The binder covered a mostly helical face of a DUF4258 domain-containing protein from the Terrabacteria group, along with a neighbouring stretch of strand and loop. This surface had aliphatic and aromatic side chains in the middle and a largely acidic rim.

Target sequence: MNLNDIIEAILENRVRITDHADEEAENDHLSFDEIYFSVLYGEIIENYPKEKPYPRYLIYGESFRGDPIHSVWSYVPSHKLAILITVYRPDANRWINWIKRRN

Starting minibinder, 92 residues: QSVTLEEAEELIEELKAEFRELLEALRERAPDEAFQFELKLRMFERAQAYVLREGEERGDSEQAAKDIRYIFGFFQQAAEELRELVEAAENQ

Modelled complex:
Amino acid sequence: MNLNDIIEAILENRVRITDHADEEAENDHLSFDEIYFSVLYGEIIENYPKEKPYPRYLIYGESFRGDPIHSVWSYVPSHKLAILITVYRPDANRWINWIKRRN
Amino acid sequence: QSVTLEEAEELIEELKAEFRELLEALRERAPDEAFQFELKLRMFERAQAYVLREGEERGDSEQAAKDIRYIFGFFQQAAEELRELVEAAENQ
């Protein structure tokens, strides 16, 4: 799976939004199109290969106005389905340049 | 001086037309690369439509023009990359 698999799924309307991600997008005032845009010009910054039933990927990108967006996606290869697990505007106190955890 | 929404839309349509010509030139020689750039065009068009719709609904054409200009920058960069790729393919 690579970033283009998720992008293709988005463009073909093979996307599932979890209830959690839907609520997060609303609370952070992010439209789904804004989230999708952030993925297109974004990059995968963390991998979670042990997650079940499918691996998850943290993607960093920008909103239509240049604000950082983090989204976590899963991908179901058999159905070419992208699943948005969570999304948020990352906190500068927890992230260095939006891509590295401060830990 | 800021560019009006109408002026930005004209520039965008000119670049889209060029972008489609470049894709056509590349598609037979490098189909995987051409597909990646096609995704960038399609997503840009989707983002453009959303920003324009939001600007109309809120009555804020000045902010819509700023948002369009920002996302257009990503598309302009993709067009530059595509031009370079097509030129490299033609020089082989």

Binder helices 2 and 3 lay across target I7, L11, Y36, F37, L40, Y41 and F64, with target E8, E12, D33, E62 and R65 around the edge. All structures and binding changes here were predicted by a computer model, with nothing measured at the bench. Each mutant was built on the current lead and compared with it, and residues belong to the binder unless labelled as the target's.

## Mutant 1: Q77→R

Q77, on helix 3, had no stable contact with the target. With arginine there, the prediction was essentially unchanged. R77 found no steady partner either, although K40 picked up packing against target L40. The starting design remained the current lead.

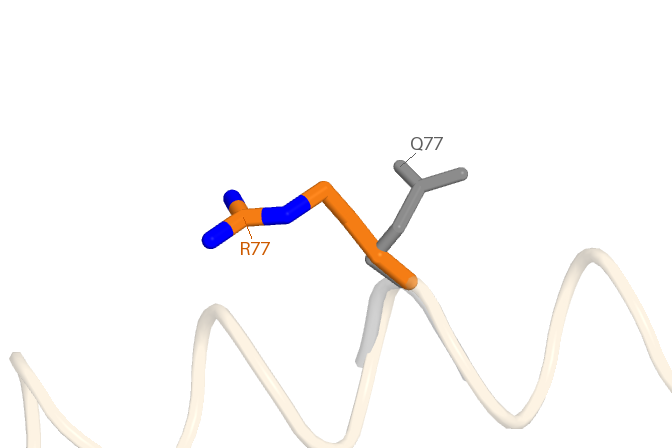
Q77→R, with the old side chain gray and the new one orange; target residues, blue in other close-ups, are too distant to appear. Dashes in these pictures mark polar contacts in a single prediction; the text counts only contacts that most of the models share.

## Mutant 2: Q63→G

Q63 on helix 3 rested against target R65. Removing its side chain left the design about level in silico, and the edit was not kept. G63 made no lasting contact, suggesting that this peripheral packing contributed little.

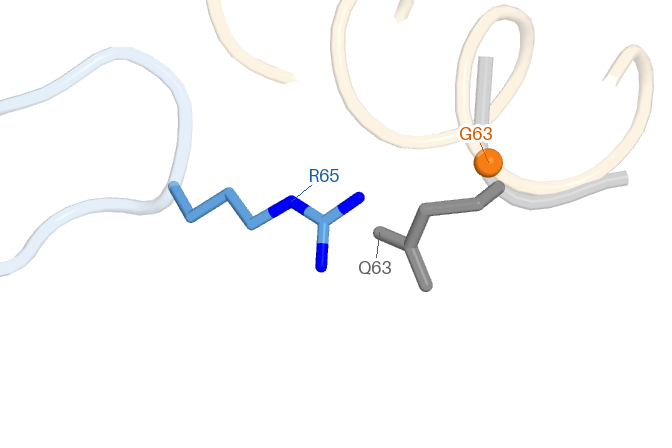
Q63→G beside target R65.

## Mutant 3: I71→T and F74→Y

Both helix 3 residues lay on aromatic rings, I71 on target F37 and F64, and F74 on target F37 and Y41. The mutant came out behind in the prediction. The new residues kept those partners and Y74 added a hydrogen bond to target E62, but Y70 lost its packing on target F64. Bringing hydroxyl groups into a hydrophobic patch may have cost more than the new bond repaid.

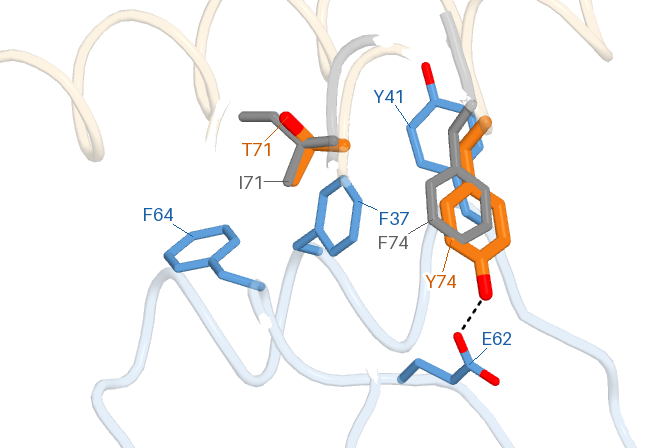
I71→T and F74→Y with target F37, Y41, E62 and F64.

## Mutant 4: F44→I and A78→L

F44 on helix 2 only grazed target L40 and Y41, and A78 on helix 3 had no steady contact. The modelled interface improved, making this the current lead.

I44 packed against target L40, while L78 met target Y41 through packing and a backbone hydrogen bond. K40 also reached target L40, and Q77 and E81 engaged target Y41, though L39 let go of target N4 and I7. The pair probably fitted this end of the hydrophobic patch more closely, but neither edit was tested alone.

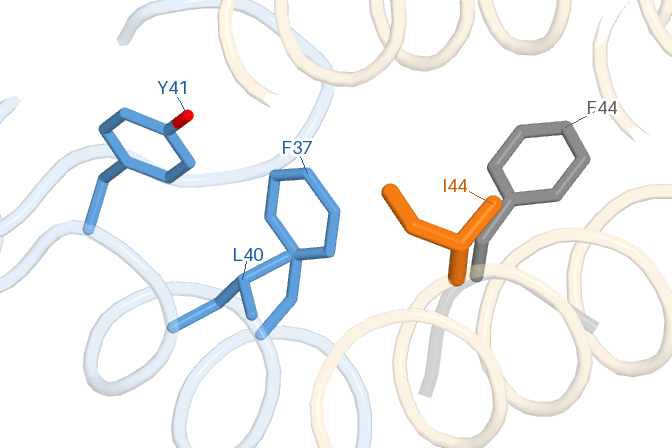
F44→I with target F37, L40 and Y41.

## Mutant 5: L39→F and Y50→L

On helix 2, L39 touched target E8 and L11, while Y50 hydrogen-bonded to target S31 and lay against target S31, D33 and F64. The mutant badly underperformed in silico. It could not be placed reliably on the target, so there were no new contacts to interpret. Crowding at 39 and loss of the tyrosine's ring and hydroxyl were both plausible causes.

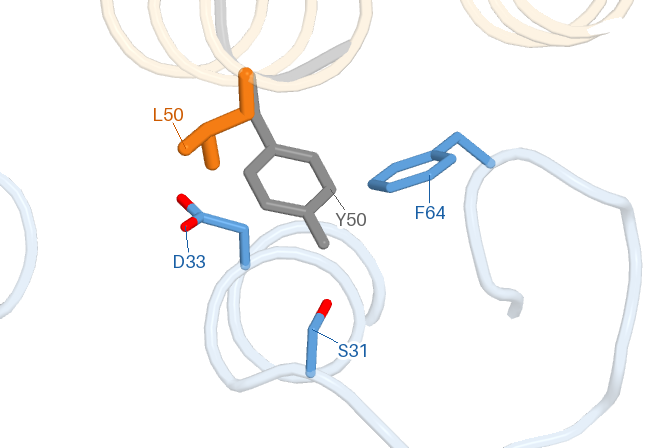
Y50→L, laid onto the earlier design's pose, with target S31, D33 and F64.

## Mutant 6: Q36→N and D67→S

Q36 on helix 2 touched target N4, and D67 on helix 3 formed a salt bridge with target R65. Together the edits were predicted to stabilize the complex, and both were carried forward.

N36 still touched target N4. S67 gave up the salt bridge to pack on target F64 and hydrogen-bond to its backbone, while Q63 stopped packing on target R65 and E81 on target Y41. A small polar residue may have sat more comfortably against the target loop, although its share of the gain was not isolated.

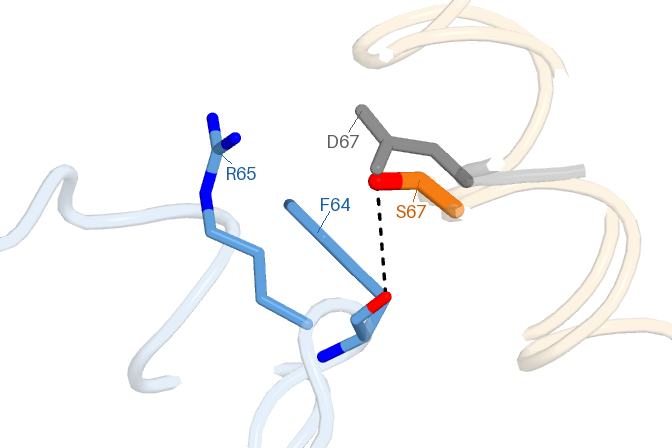
D67→S with target F64 and R65.

## Mutant 7: I44→K and F74→Y

I44 sat against target L40, and F74 against target F37, Y41 and E62. This pair fell far behind the current lead in the prediction, and no dependable binding pose emerged. A charged lysine facing a leucine was a likely liability, and the added hydroxyl at 74 may have compounded it.

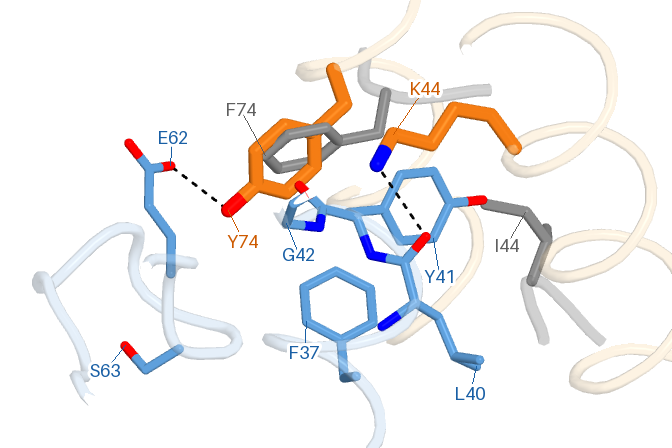
I44→K and F74→Y near target F37, L40, Y41 and E62.

## Mutant 8: M43→L

From the middle of helix 2, M43 reached target I7, I10, L11, Y36 and L40. Leucine outperformed it in silico and joined the current lead.

L43 kept target I7, Y36 and L40, dropped target I10 and L11, and gained target F37. E81 also regained its packing on target Y41. As a lone edit, this one could take the credit. Leucine is branched and less flexible than methionine, so it may have fitted the hydrophobic centre at a lower cost in conformational freedom.

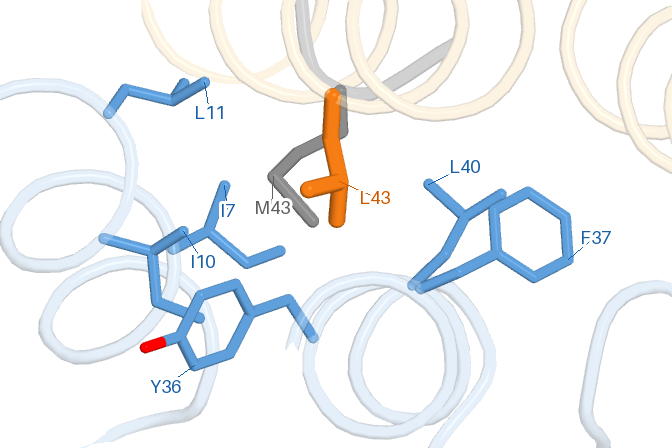
M43→L among target I7, I10, L11, Y36, F37 and L40.

## Mutant 9: F35→Y and E81→D

F35 on helix 2 leaned on target E8, while E81 on helix 3 packed against and hydrogen-bonded to target Y41. The modelled interface held about steady, and the edits were dropped. Y35 added a hydrogen bond to target E8, D81 kept its bond but lost its packing, and Q77 gained a backbone hydrogen bond to target Y41. Such bonds at the rim compete with water, which may explain the lack of benefit.

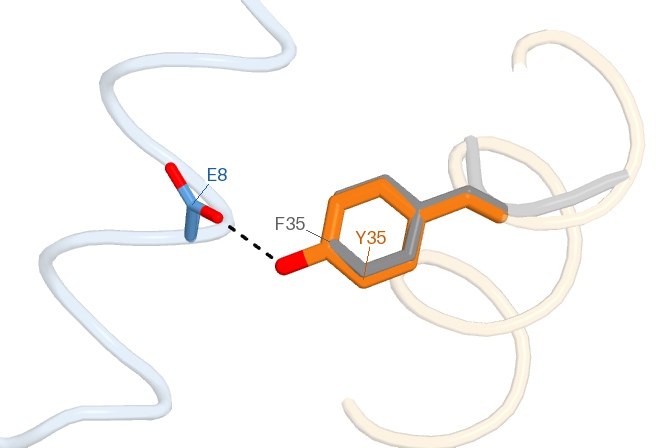
F35→Y beside target E8.

## Mutant 10: Y70→G and Q77→R

Y70 on helix 3 covered target F64 and G66, and Q77 now touched target Y41. The prediction showed a near tie, so the current lead stayed. G70 merely brushed target F64, while R77 maintained the contact with target Y41. Despite its size, the ring at 70 appeared dispensable.

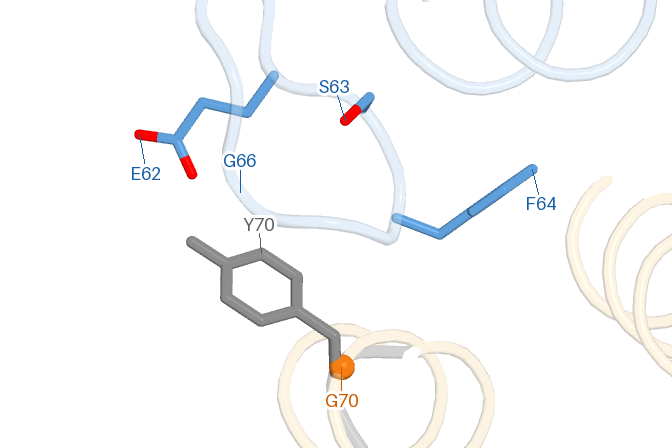
Y70→G with target E62, S63, F64 and G66.

## Mutant 11: Y70→G and F74→V

These edits removed the ring lying on target F64 and G66 and the one lying on target F37, Y41 and E62. In silico, the mutant roughly matched the current lead without replacing it. G70 again made little contact, but V74 still reached target F37 and Y41. A smaller nonpolar side chain seemed sufficient at 74.

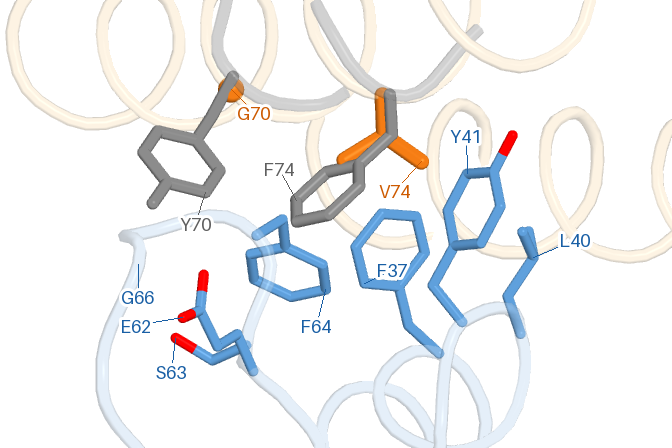
Y70→G and F74→V with target F37, Y41, E62, F64 and G66.

## Mutant 12: R46→Y and E54→Q

R46 on helix 2 formed a salt bridge with target D33, hydrogen-bonded to the backbone of target I10 and packed against target Y36. Further along, E54 paired with target R65. The modelled interface deteriorated sharply.

Y46 hydrogen-bonded to target D33 and packed on target D33 and Y36, but missed the backbone bond, and Q54 had no stable partner. Neutral side chains apparently could not replace the charge pairing at one or both sites.

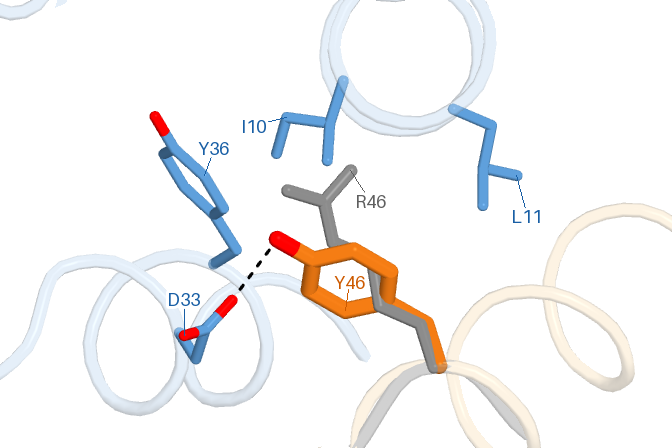
R46→Y with target I10, L11, D33 and Y36.

## Mutant 13: R46→Y and Y50→L

R46 linked target I10, D33 and Y36, and one helical turn away Y50 spanned target S31, D33 and F64. Changing both was predicted to destabilize the complex severely. Each replacement contacted only target D33, with Y46 hydrogen-bonding to it. L43 also lost target Y36, and F74 lost target E62, suggesting that the disturbance spread beyond the edited sites.

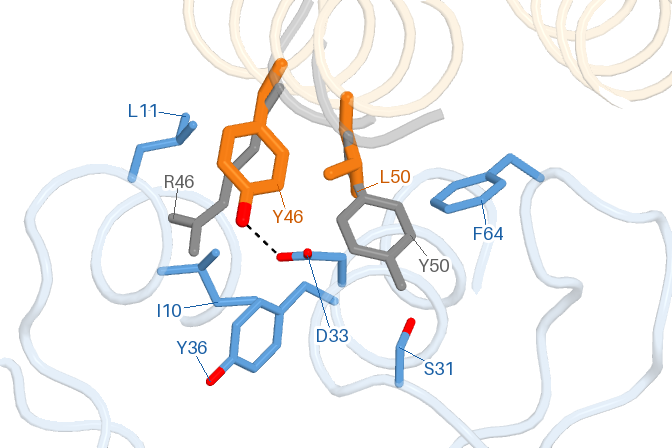
R46→Y and Y50→L with target I10, S31, D33, Y36 and F64.

## Mutant 14: R46→V and A47→L

Next to R46 and its bonds to target I10 and D33, A47 was tucked against target F37 and F64. The prediction put this mutant far behind.

V46 only skimmed target L11, and L47 packed on target D33 and F37. Nearby contacts rearranged, with L43 trading target Y36 for target L11 and Y50 no longer packing on target S31. Valine could not supply arginine's polar bonds, and leucine may have been too bulky for the alanine's space.

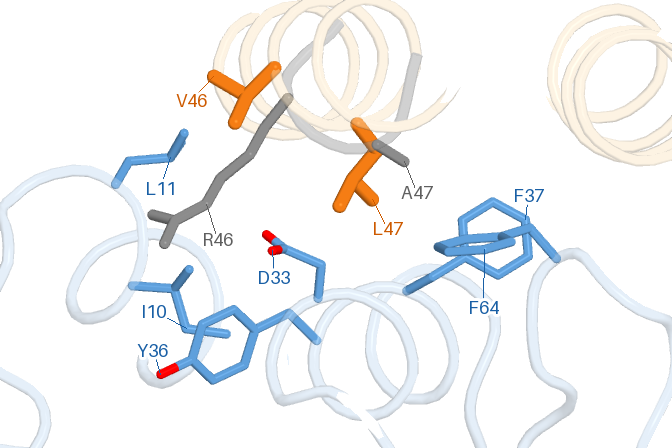
R46→V and A47→L with target I10, L11, D33, Y36, F37 and F64.

## Mutant 15: R46→F and Y50→I

Here nonpolar residues replaced both R46, bonded to target I10 and D33, and Y50, bonded to target S31. The result underperformed by a wide margin in silico. F46 hardly reached target L11 and Y36, I50 touched only target D33, and L43 lost target Y36. Hydrophobic bulk seemed a poor match for the aspartate and serine on this part of the target.

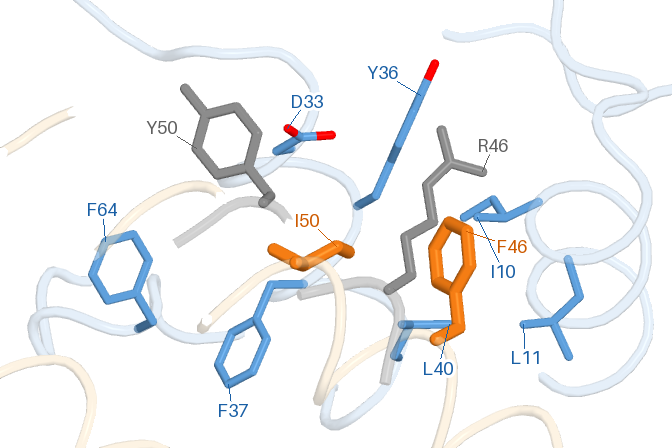
R46→F and Y50→I near target I10, L11, D33, Y36 and F64.

## Mutant 16: L78→H

L78 packed against target Y41 and shared a backbone hydrogen bond with it. With histidine there, the modelled interface deteriorated greatly.

H78 still touched target Y41 but lost the bond. I44 and F75 gained contacts with that tyrosine while Q77 lost its own, and the more distant hydrogen bond from Y50 to target S31 disappeared. A flat, polar imidazole probably seated the binder differently than leucine had.

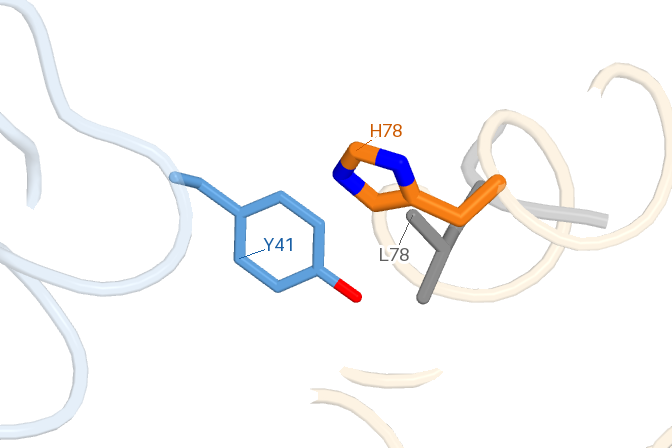
L78→H beside target Y41.

## Mutant 17: R42→Y and Y50→D

R42 on helix 2 lay along target L11 and formed a salt bridge with target E12, while Y50 contacted target S31, D33 and F64. These edits were predicted to be strongly destabilizing, and the model found no trustworthy placement. An aspartate near target D33 would be expected to repel it, and the lost charge at 42 may have added to the damage.

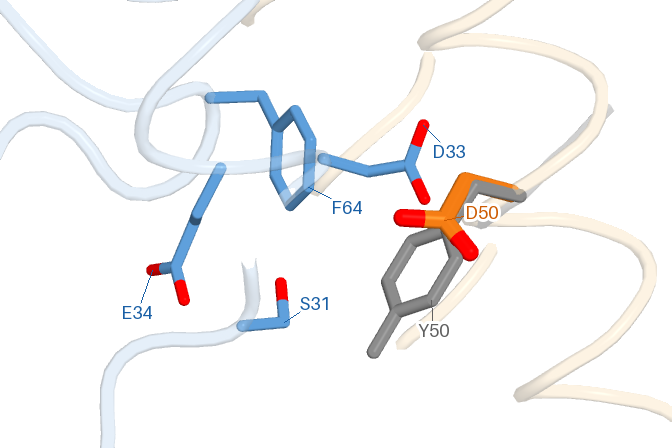
Y50→D, laid onto the earlier design's pose, with target S31, D33, E34 and F64.

## Mutant 18: L39→R and F74→Y

L39 rested on target E8 and L11, and F74 on target F37, Y41 and E62. The mutant came out far behind in the prediction.

R39 gained a salt bridge with target E12, and Y74 a hydrogen bond to target E62. However, F35 lost target E8, N36 lost target N4, and R42 lost target L11. The new polar bonds apparently did not make up for the disturbed packing along helix 2, though either edit could have been responsible.

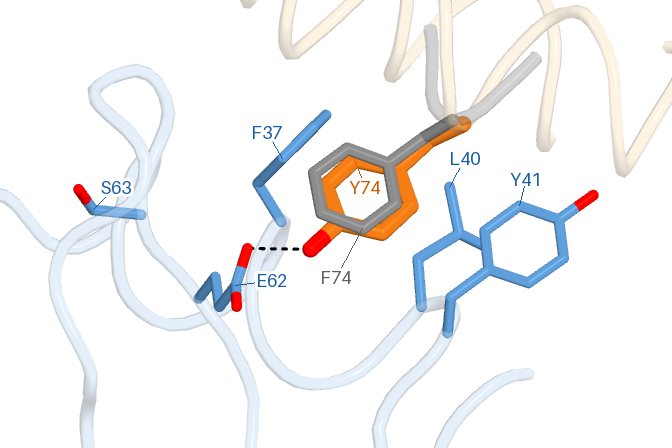
F74→Y with target F37, L40, Y41, E62 and S63.

## The resulting design

The best design overall was mutant 8, carrying Q36→N, M43→L, F44→I, D67→S and A78→L. It far outperformed the starting design in silico, and its interface was modelled with confidence.

Final sequence: QSVTLEEAEELIEELKAEFRELLEALRERAPDEAFNFELKLRLIERAQAYVLREGEERGDSEQAAKSIRYIFGFFQQLAEELRELVEAAENQ

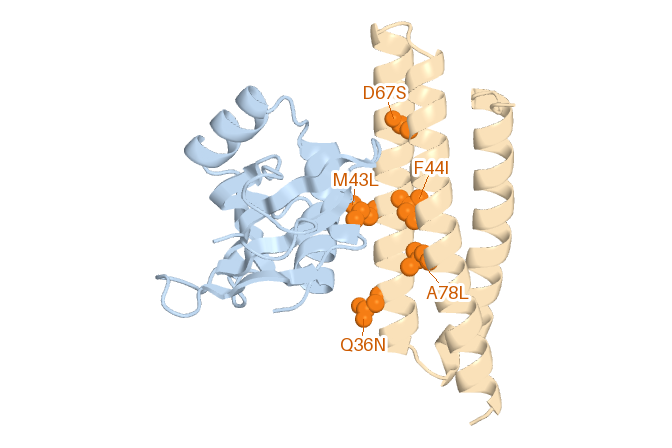
The final complex, with the target pale blue, the binder pale orange and side chains that differ from the start as orange spheres.

## What this target wanted from a binder

The predictions favored aliphatic side chains over the hydrophobic patch: leucine at 43 against target I7, Y36, F37 and L40, and leucine at 78 against target Y41. Single edits supported both, whereas isoleucine at 44, facing target L40, was only tested in pairs. A47, V51, I71 and F74 completed the nonpolar cover over target F37 and F64. The short polar residues N36 and S67 were favored together, although S67 was not among the final model's contacts.

Beside this core, the models preferred arginine at 46 to bridge target D33 and the backbone of target I10, and tyrosine at 50 to reach target S31 and F64. Every mutant altering either fell far behind, though each carried two edits. R42 and E54 supplied complementary charges for target E12 and R65. Positions 35, 63, 70, 77 and 81 tolerated the substitutions tried, and 74 accepted valine alongside Y70→G.

The predictions argued most directly against histidine at 78. With the uncertainty of paired edits, they also disfavored replacing R46 or Y50, adding bulk at 39 or 47, and putting charge or hydroxyl groups on the hydrophobic face at 44, 71 or 74, even where that offered a new hydrogen bond.